# Nanobody edits against a DUF2007 domain-containing protein

Target, a DUF2007 domain-containing protein from a Thermoleophilaceae bacterium: MALFGRGRPRPPGPGDLHVGDFRFDDWETVADFADLQTAQAFAGQLTHLGIENALVADHELDRFGRGEIFLRVPGESYGDATVALDGLD

Starting nanobody, numbered sequentially along the chain: QVQLQESGGGLVQAGGSLRLSCAASGTTSSILLMGWYRQAPGKEREFVATIFRDGYANYADSVKGRFTISRDNAKNTVYLQMNSLKPEDTAVYYCAVTLRSPRLELYWGQGTQVTVSS

Computed backbone of the complex, before any changes:
């Protein structure tokens, strides 16, 4: 019996990129990336671990999804996010 | 320096299967992300699949349901099981890993050719 509706988990898809979005100016940057798909994989990993996050850029990306991309978290999550991205060593 | 050795590429008929492997060596750092990217002639390198240390995996839409990524953390080895191969999957497949902070940097293998004939 397959589950129906919104209760079924999905793999993370592309996270929304927030270009020039001042709402995230006071969030902490935990990583930066040159391409959107790699950035989205890491954002998805943080979401999978229950860590709120956003992908932010100062400028629109090129047509191939390349540019300067920052992965940001709320300040209170910085420690947890850093540990998560460091591979739990 | 981390060293990545891909294997398992080759020529296969459409509808066939291949299994790629990539062993990472030369580092004592934990490897958080391992993955596969590919580049077809005349195209940009594109994402195929990634898998994190805890098994969390992501796939490009074009390969979902046909490709499966897995890893063996004890061996620092990532695998890509490719089923139902199509000529459009023809490309050089690159292993990629990230190493421990402070910056997350991707390291790339030399690539292994996969050719799918019709």

All structures and binding outcomes here are computational estimates, and none has been measured.

## CDR2 and CDR3 side chains

Step 1 edits the binder from Y to M at position 56 and R to Y at position 100. With both present, its hold on the target is predicted to loosen greatly. In the starting design, binder Y56 lies against target helix residues G44, Q45 and H48, and binder R100 rests on target D86. The variant cannot be placed reliably, and the two effects cannot be separated. The starting design remains the reference, the design on which edits are made and judged.

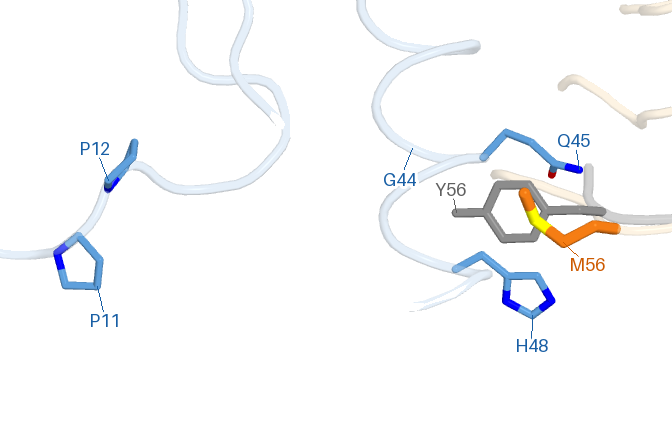
Y to M at position 56, with the old side chain gray, the new one orange, and target residues including G44, Q45 and H48 blue. Here and below, any dashes link polar atoms that lie close in one sampled model; the text counts only contacts that most of the models share.

Step 2 makes R to S at position 53 and L to A at position 104, and the modelled interaction is undermined. Binder R53 only grazes target G87, whereas binder L104 sits among target A31, F33, F42 and L85. Alanine keeps just the phenylalanine contacts, so reduced hydrophobic packing is a plausible cause. Neither edit is kept.

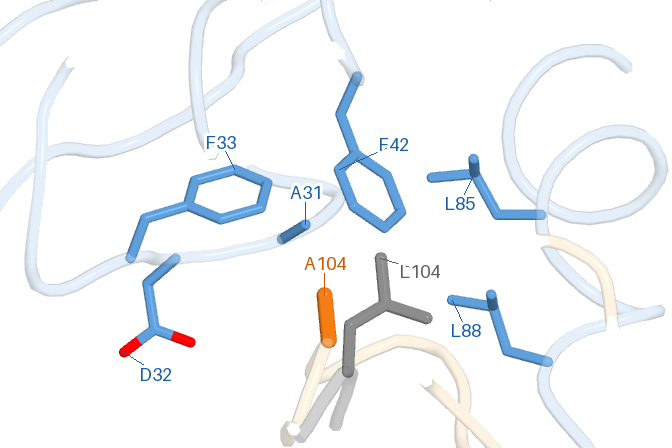
L to A at position 104, beside target A31, F33, F42 and L85.

In the step 3 variant, with F to L at position 52, S to N at position 101 and R to Y at position 103, the predicted hold is weaker. Binder L52 keeps target Q45 but misses A41 and F42, which the ring covered. Binder N101 and Y103 make no lasting contact, so the salt bridge from R103 to target D32 is gone, and binder L32 also leaves target L85. Any of these losses could contribute, and the reference stands.

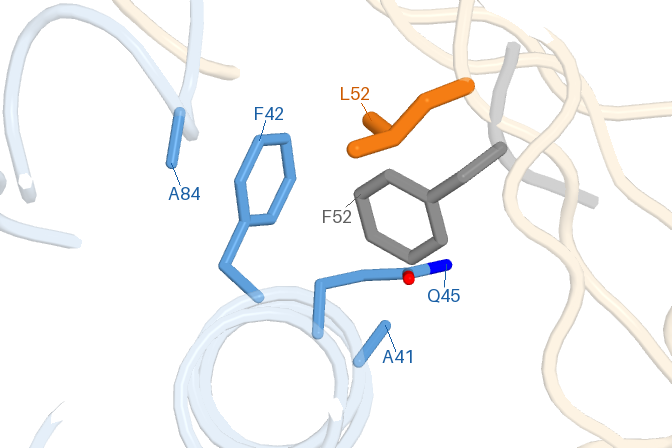
F to L at position 52, beside target A41, F42 and Q45.

Step 4, F to W at position 52 with D to S at position 54, sharply weakens predicted binding and is set aside. The edits enlarge the ring lying on the target helix and replace a hydrogen-bond partner of target Q45. Crowding is possible, but no dependable bound arrangement emerges to show it.

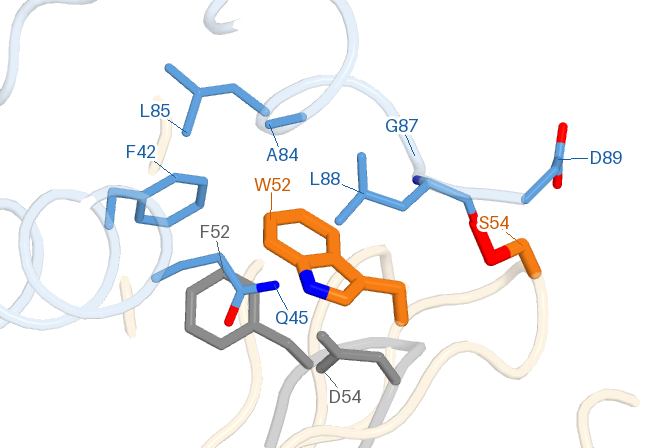
F to W at position 52 and D to S at position 54, near target F42, Q45 and L88.

## CDR1 and its neighbouring loops

What step 5 does to computed binding, with L to M at position 32, Y to N at position 56 and N to F at position 58, is essentially nothing. Binder M32 keeps target L85 but loses F42. Binder N56 hydrogen-bonds to target Q45 and touches H48 but leaves G44, while binder F58 covers target A41 and G44, where the asparagine only brushed A41. Gains and losses may cancel, and the reference is unchanged.

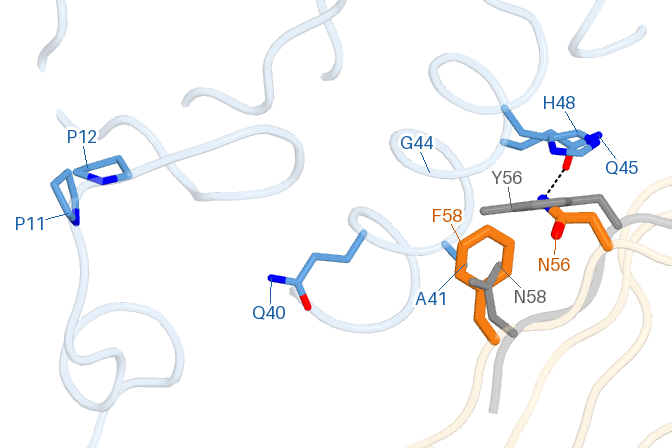
Y to N at position 56 and N to F at position 58, beside target A41, G44, Q45 and H48.

Step 6, L to P at position 32 with S to G at position 101, amounts to a large predicted upgrade. Binder P32 meets target F42 and L85 as leucine did, and binder residue 101 still only skims target D86. The new contacts lie elsewhere: binder S30 hydrogen-bonds to the backbone of target D86, and binder P102 and L104 form backbone-to-backbone hydrogen bonds with target strand residue D32. Rigid proline, flexible glycine or both may help the loops settle. This variant becomes the reference.

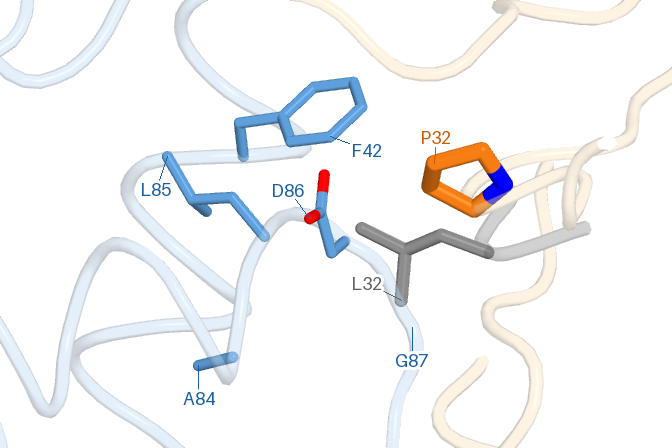
L to P at position 32, beside target F42, L85 and D86.

## Target D32 and the helix around Q45

Provided R to G at position 53 and R to F at position 103 are present, as in step 7, the hold is expected to loosen. Binder F103 still leans on target D32 but cannot form arginine's salt bridge. Binder residue 53 trades its contacts with target G87 for a backbone hydrogen bond to L88, and binder S30 moves from target D86 to D89. Losing the charge near D32 may matter, though it is not isolated. Both edits are dropped.

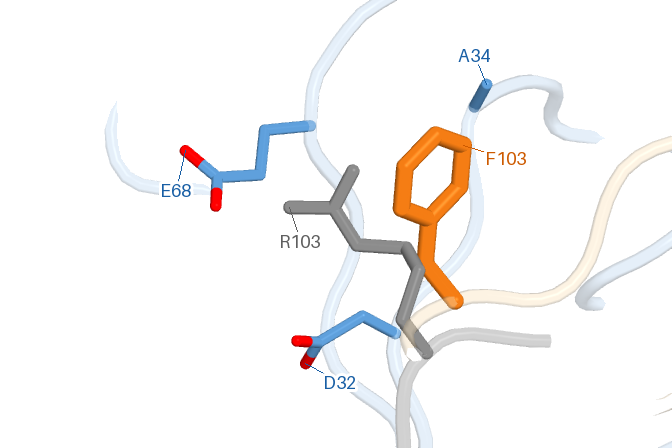
R to F at position 103, near target D32, A34 and E68.

Once F to L at position 52 is made alone, in step 8, the computed interaction is undermined. Leucine retains target A41, F42 and Q45 and adds L88, but binder T98 leaves target F42, and binder S30 and R100 leave target D86. The flat ring may seat the surrounding loops better, and F52 stays.

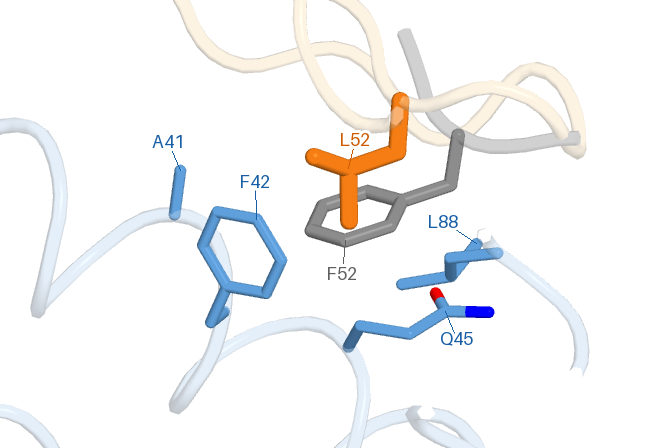
F to L at position 52, beside target A41, F42, Q45 and L88.

In the step 9 variant, with F to L at position 52, Y to H at position 56 and R to S at position 103, the predicted hold is far weaker. The edits alter both aromatic contacts around target Q45 and remove the charge paired with target D32. The modelled complex is too uncertain to show new contacts, and the reference stands.

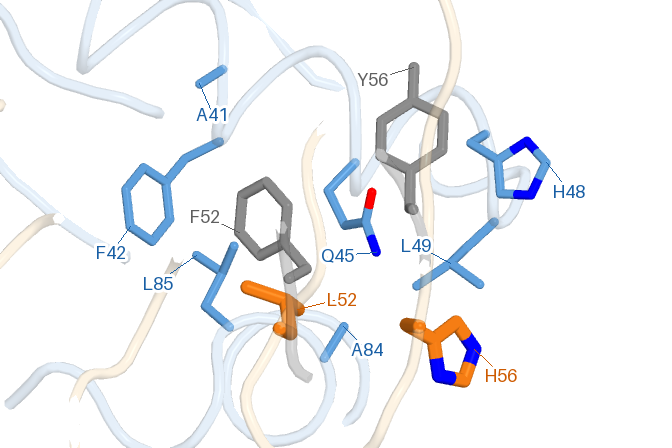
F to L at position 52 and Y to H at position 56, near target F42, Q45 and H48.

Step 10, Y to H at position 56 alone, greatly weakens predicted binding and is discarded. Histidine touches target Q45 and H48 and even hydrogen-bonds to Q45, but no longer covers G44. Glycine leaves an open patch on a helix that suits a broad ring. Covering it may be important, which would fit step 5, where binder F58 takes over that contact.

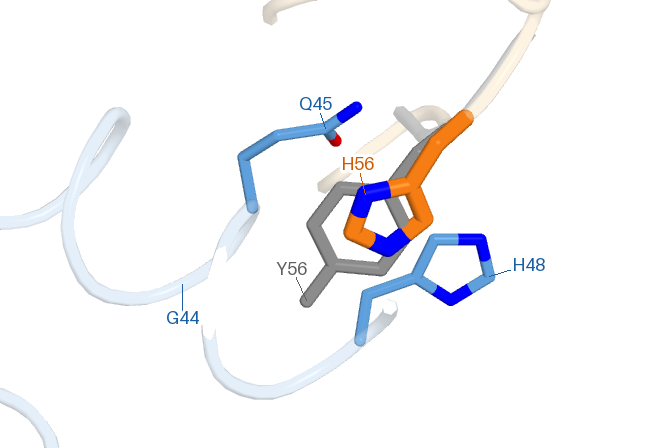
Y to H at position 56, beside target G44, Q45 and H48.

## The target's aspartates

What S to G at position 30 and R to K at position 100 do in step 11 is reduce modelled binding. Binder G30 lacks the hydroxyl that can bond to the backbone of target D86, and binder K100 leaves D86 for a salt bridge with target D89. The new charge pair apparently does not repay these losses, and neither edit is kept.

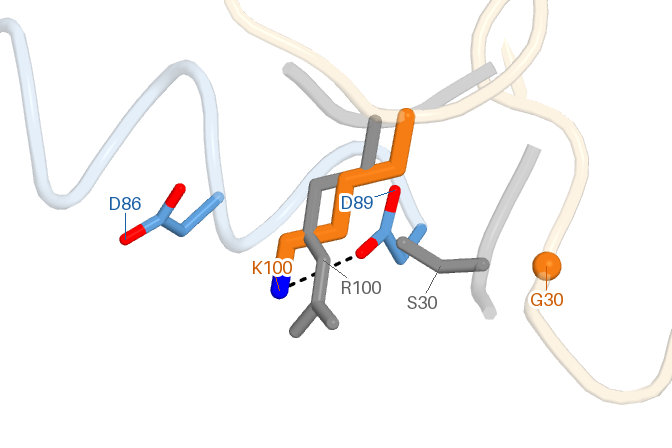
R to K at position 100 and S to G at position 30, near target D86 and D89.

Step 12 combines A to T at position 57, R to S at position 103 and E to R at position 105, and counts as a predicted upgrade. Binder residue 57 has no stable contact before or after, and binder S103 replaces the salt bridge to target D32 with a hydrogen bond. Binder R105, unlike the unengaged glutamate, takes over that bridge, bonds to the D32 backbone and lies along target F33 and A34. The positive charge seems better placed here, though no edit is tested alone. All three enter the reference.

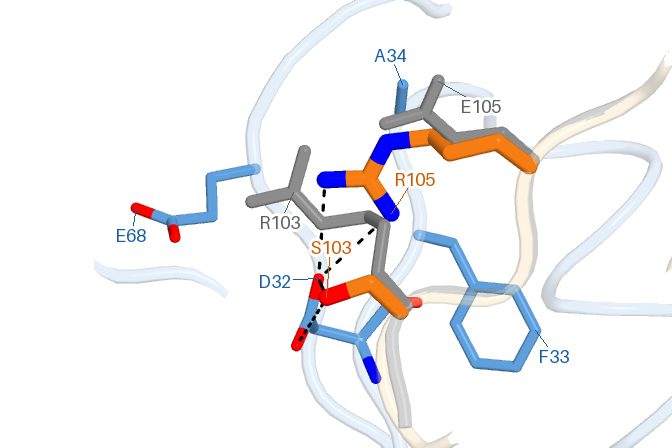
E to R at position 105 and R to S at position 103, beside target D32, F33 and A34.

## The surface around target F42 and Q45

With D to L at position 54 and Y to I at position 56, in step 13, the hold is expected to loosen greatly. Binder L54 cannot hydrogen-bond to target Q45, and binder I56 reaches Q45 but not G44 or H48. The nanobody shifts, losing framework contacts from Y37 to target Q37 and from E44 to target F64. Hydrophobicity alone appears insufficient here, and the reference stands.

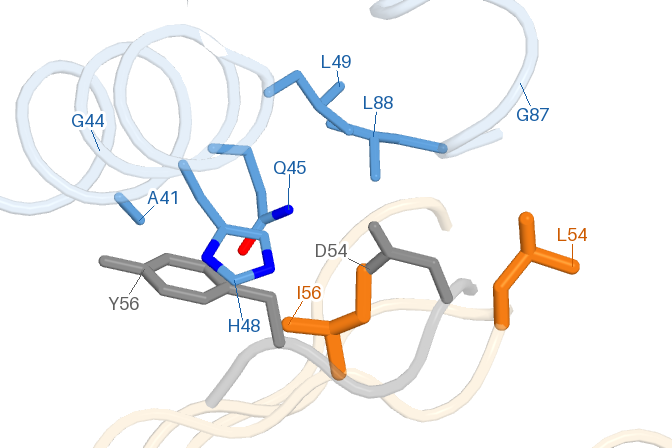
Y to I at position 56 and D to L at position 54, near target G44, Q45, H48 and G87.

Once P to S at position 32 is made, in step 14, the modelled interaction is severely undermined. Serine gives up proline's packing against target F42, L85 and D86 for a hydrogen bond to the L85 backbone. Binder P102 and R105 also lose their bonds to the backbone of target D32. Proline is retained, and probably provides both nonpolar contact and a useful loop shape.

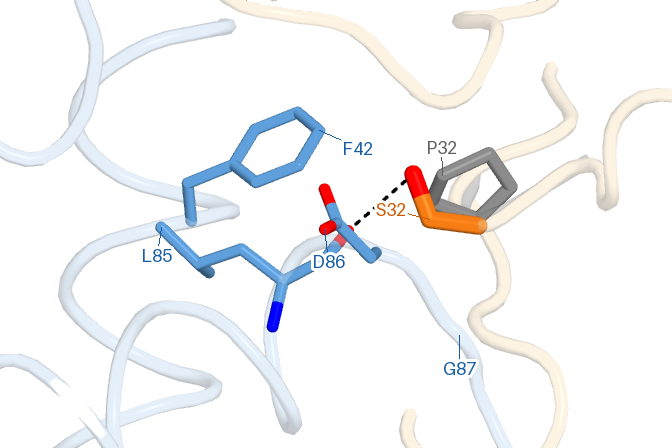
P to S at position 32, beside target F42, L85 and D86.

In the step 15 variant, L to I at position 104, the predicted hold is stronger. Both isomers nestle against target A31, F33 and F42 and keep the backbone bond with D32, so the contacts do not explain the gain. Isoleucine's preference for an extended backbone might help. I104 joins the reference.

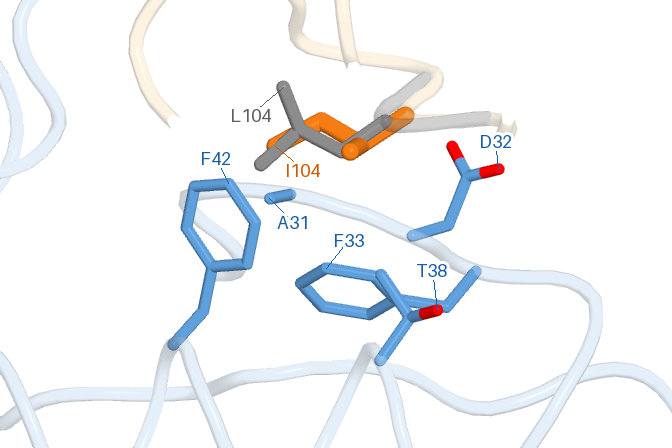
L to I at position 104, beside target A31, D32, F33 and F42.

Step 16, with F to V at position 52, Y to Q at position 56 and S to R at position 103, strongly weakens computed binding and is not carried forward. It removes both rings around target Q45 and replaces the serine bonded to target D32. No trustworthy placement results, but steps 8 and 10 make the lost rings the likelier cause.

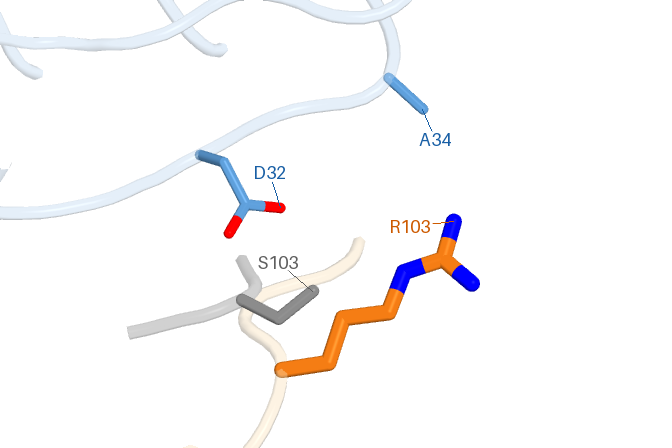
S to R at position 103, laid onto the earlier design's pose near target D32 and A34.

## CDR3 against the strand and helix

What S to N at position 103 does to predicted binding, in step 17, is essentially nothing. Asparagine hydrogen-bonds to target D32 as serine does, and binder P32 picks up contact with target L85. Either small polar residue seems adequate, and the reference keeps serine.

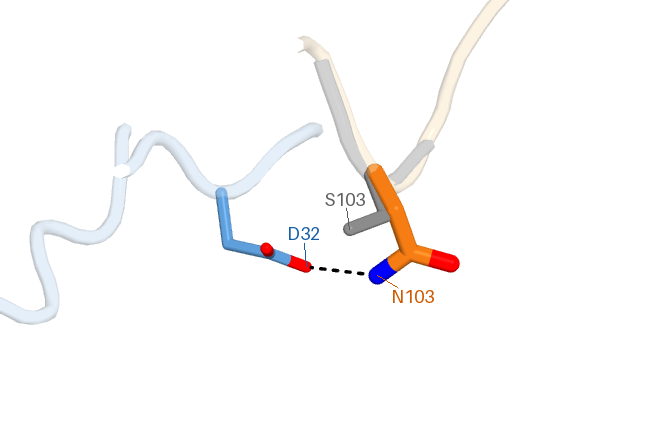
S to N at position 103, beside target D32.

Step 18, T to W at position 98, amounts to a large predicted downgrade and is not kept. Binder T98 sits directly against target F42, where there is probably no room for an indole ring. The variant has no reliable bound model, so a clash remains an inference.

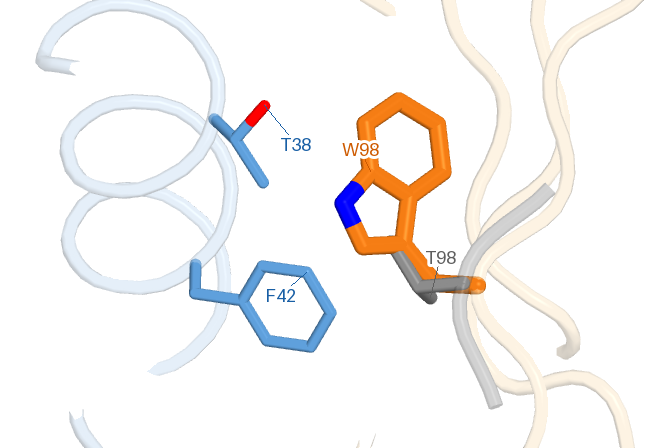
T to W at position 98, laid onto the earlier design's pose near target T38 and F42.

## The whole interface

The best design comes from step 15 and is predicted to bind far better than the start. It carries the new residues P32, T57, G101, S103, I104 and R105.

Final sequence: QVQLQESGGGLVQAGGSLRLSCAASGTTSSIPLMGWYRQAPGKEREFVATIFRDGYTNYADSVKGRFTISRDNAKNTVYLQMNSLKPEDTAVYYCAVTLRGPSIRLYWGQGTQVTVSS

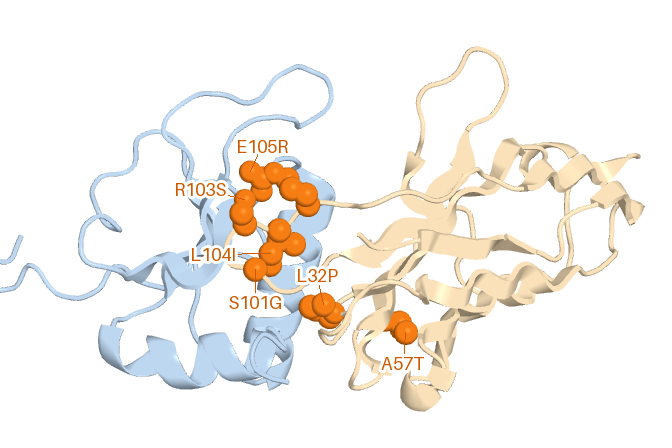
The final complex, with the target pale blue, the binder pale orange and side chains that differ from the start as orange spheres.

On the target helix, the predictions favor aromatic binder residues: F52 over target A41, F42 and Q45, and Y56 over target G44, Q45 and H48. Binder D54 adds a hydrogen bond to target Q45, though its value is never tested alone. Around target F42, they favor compact binder side chains, namely proline at 32, threonine at 98 and isoleucine at 104.

At target D32, the favored arrangement combines backbone pairing from binder P102 and I104 with a small polar residue at 103 and arginine at 105. Binder S30 and R100 are best left on target D86. The predictions argue against shrinking the rings at 52 or 56 without replacing their coverage, putting serine at 32 or alanine at 104, placing a bulky ring at 98, or leaving target D32 without a positively charged partner.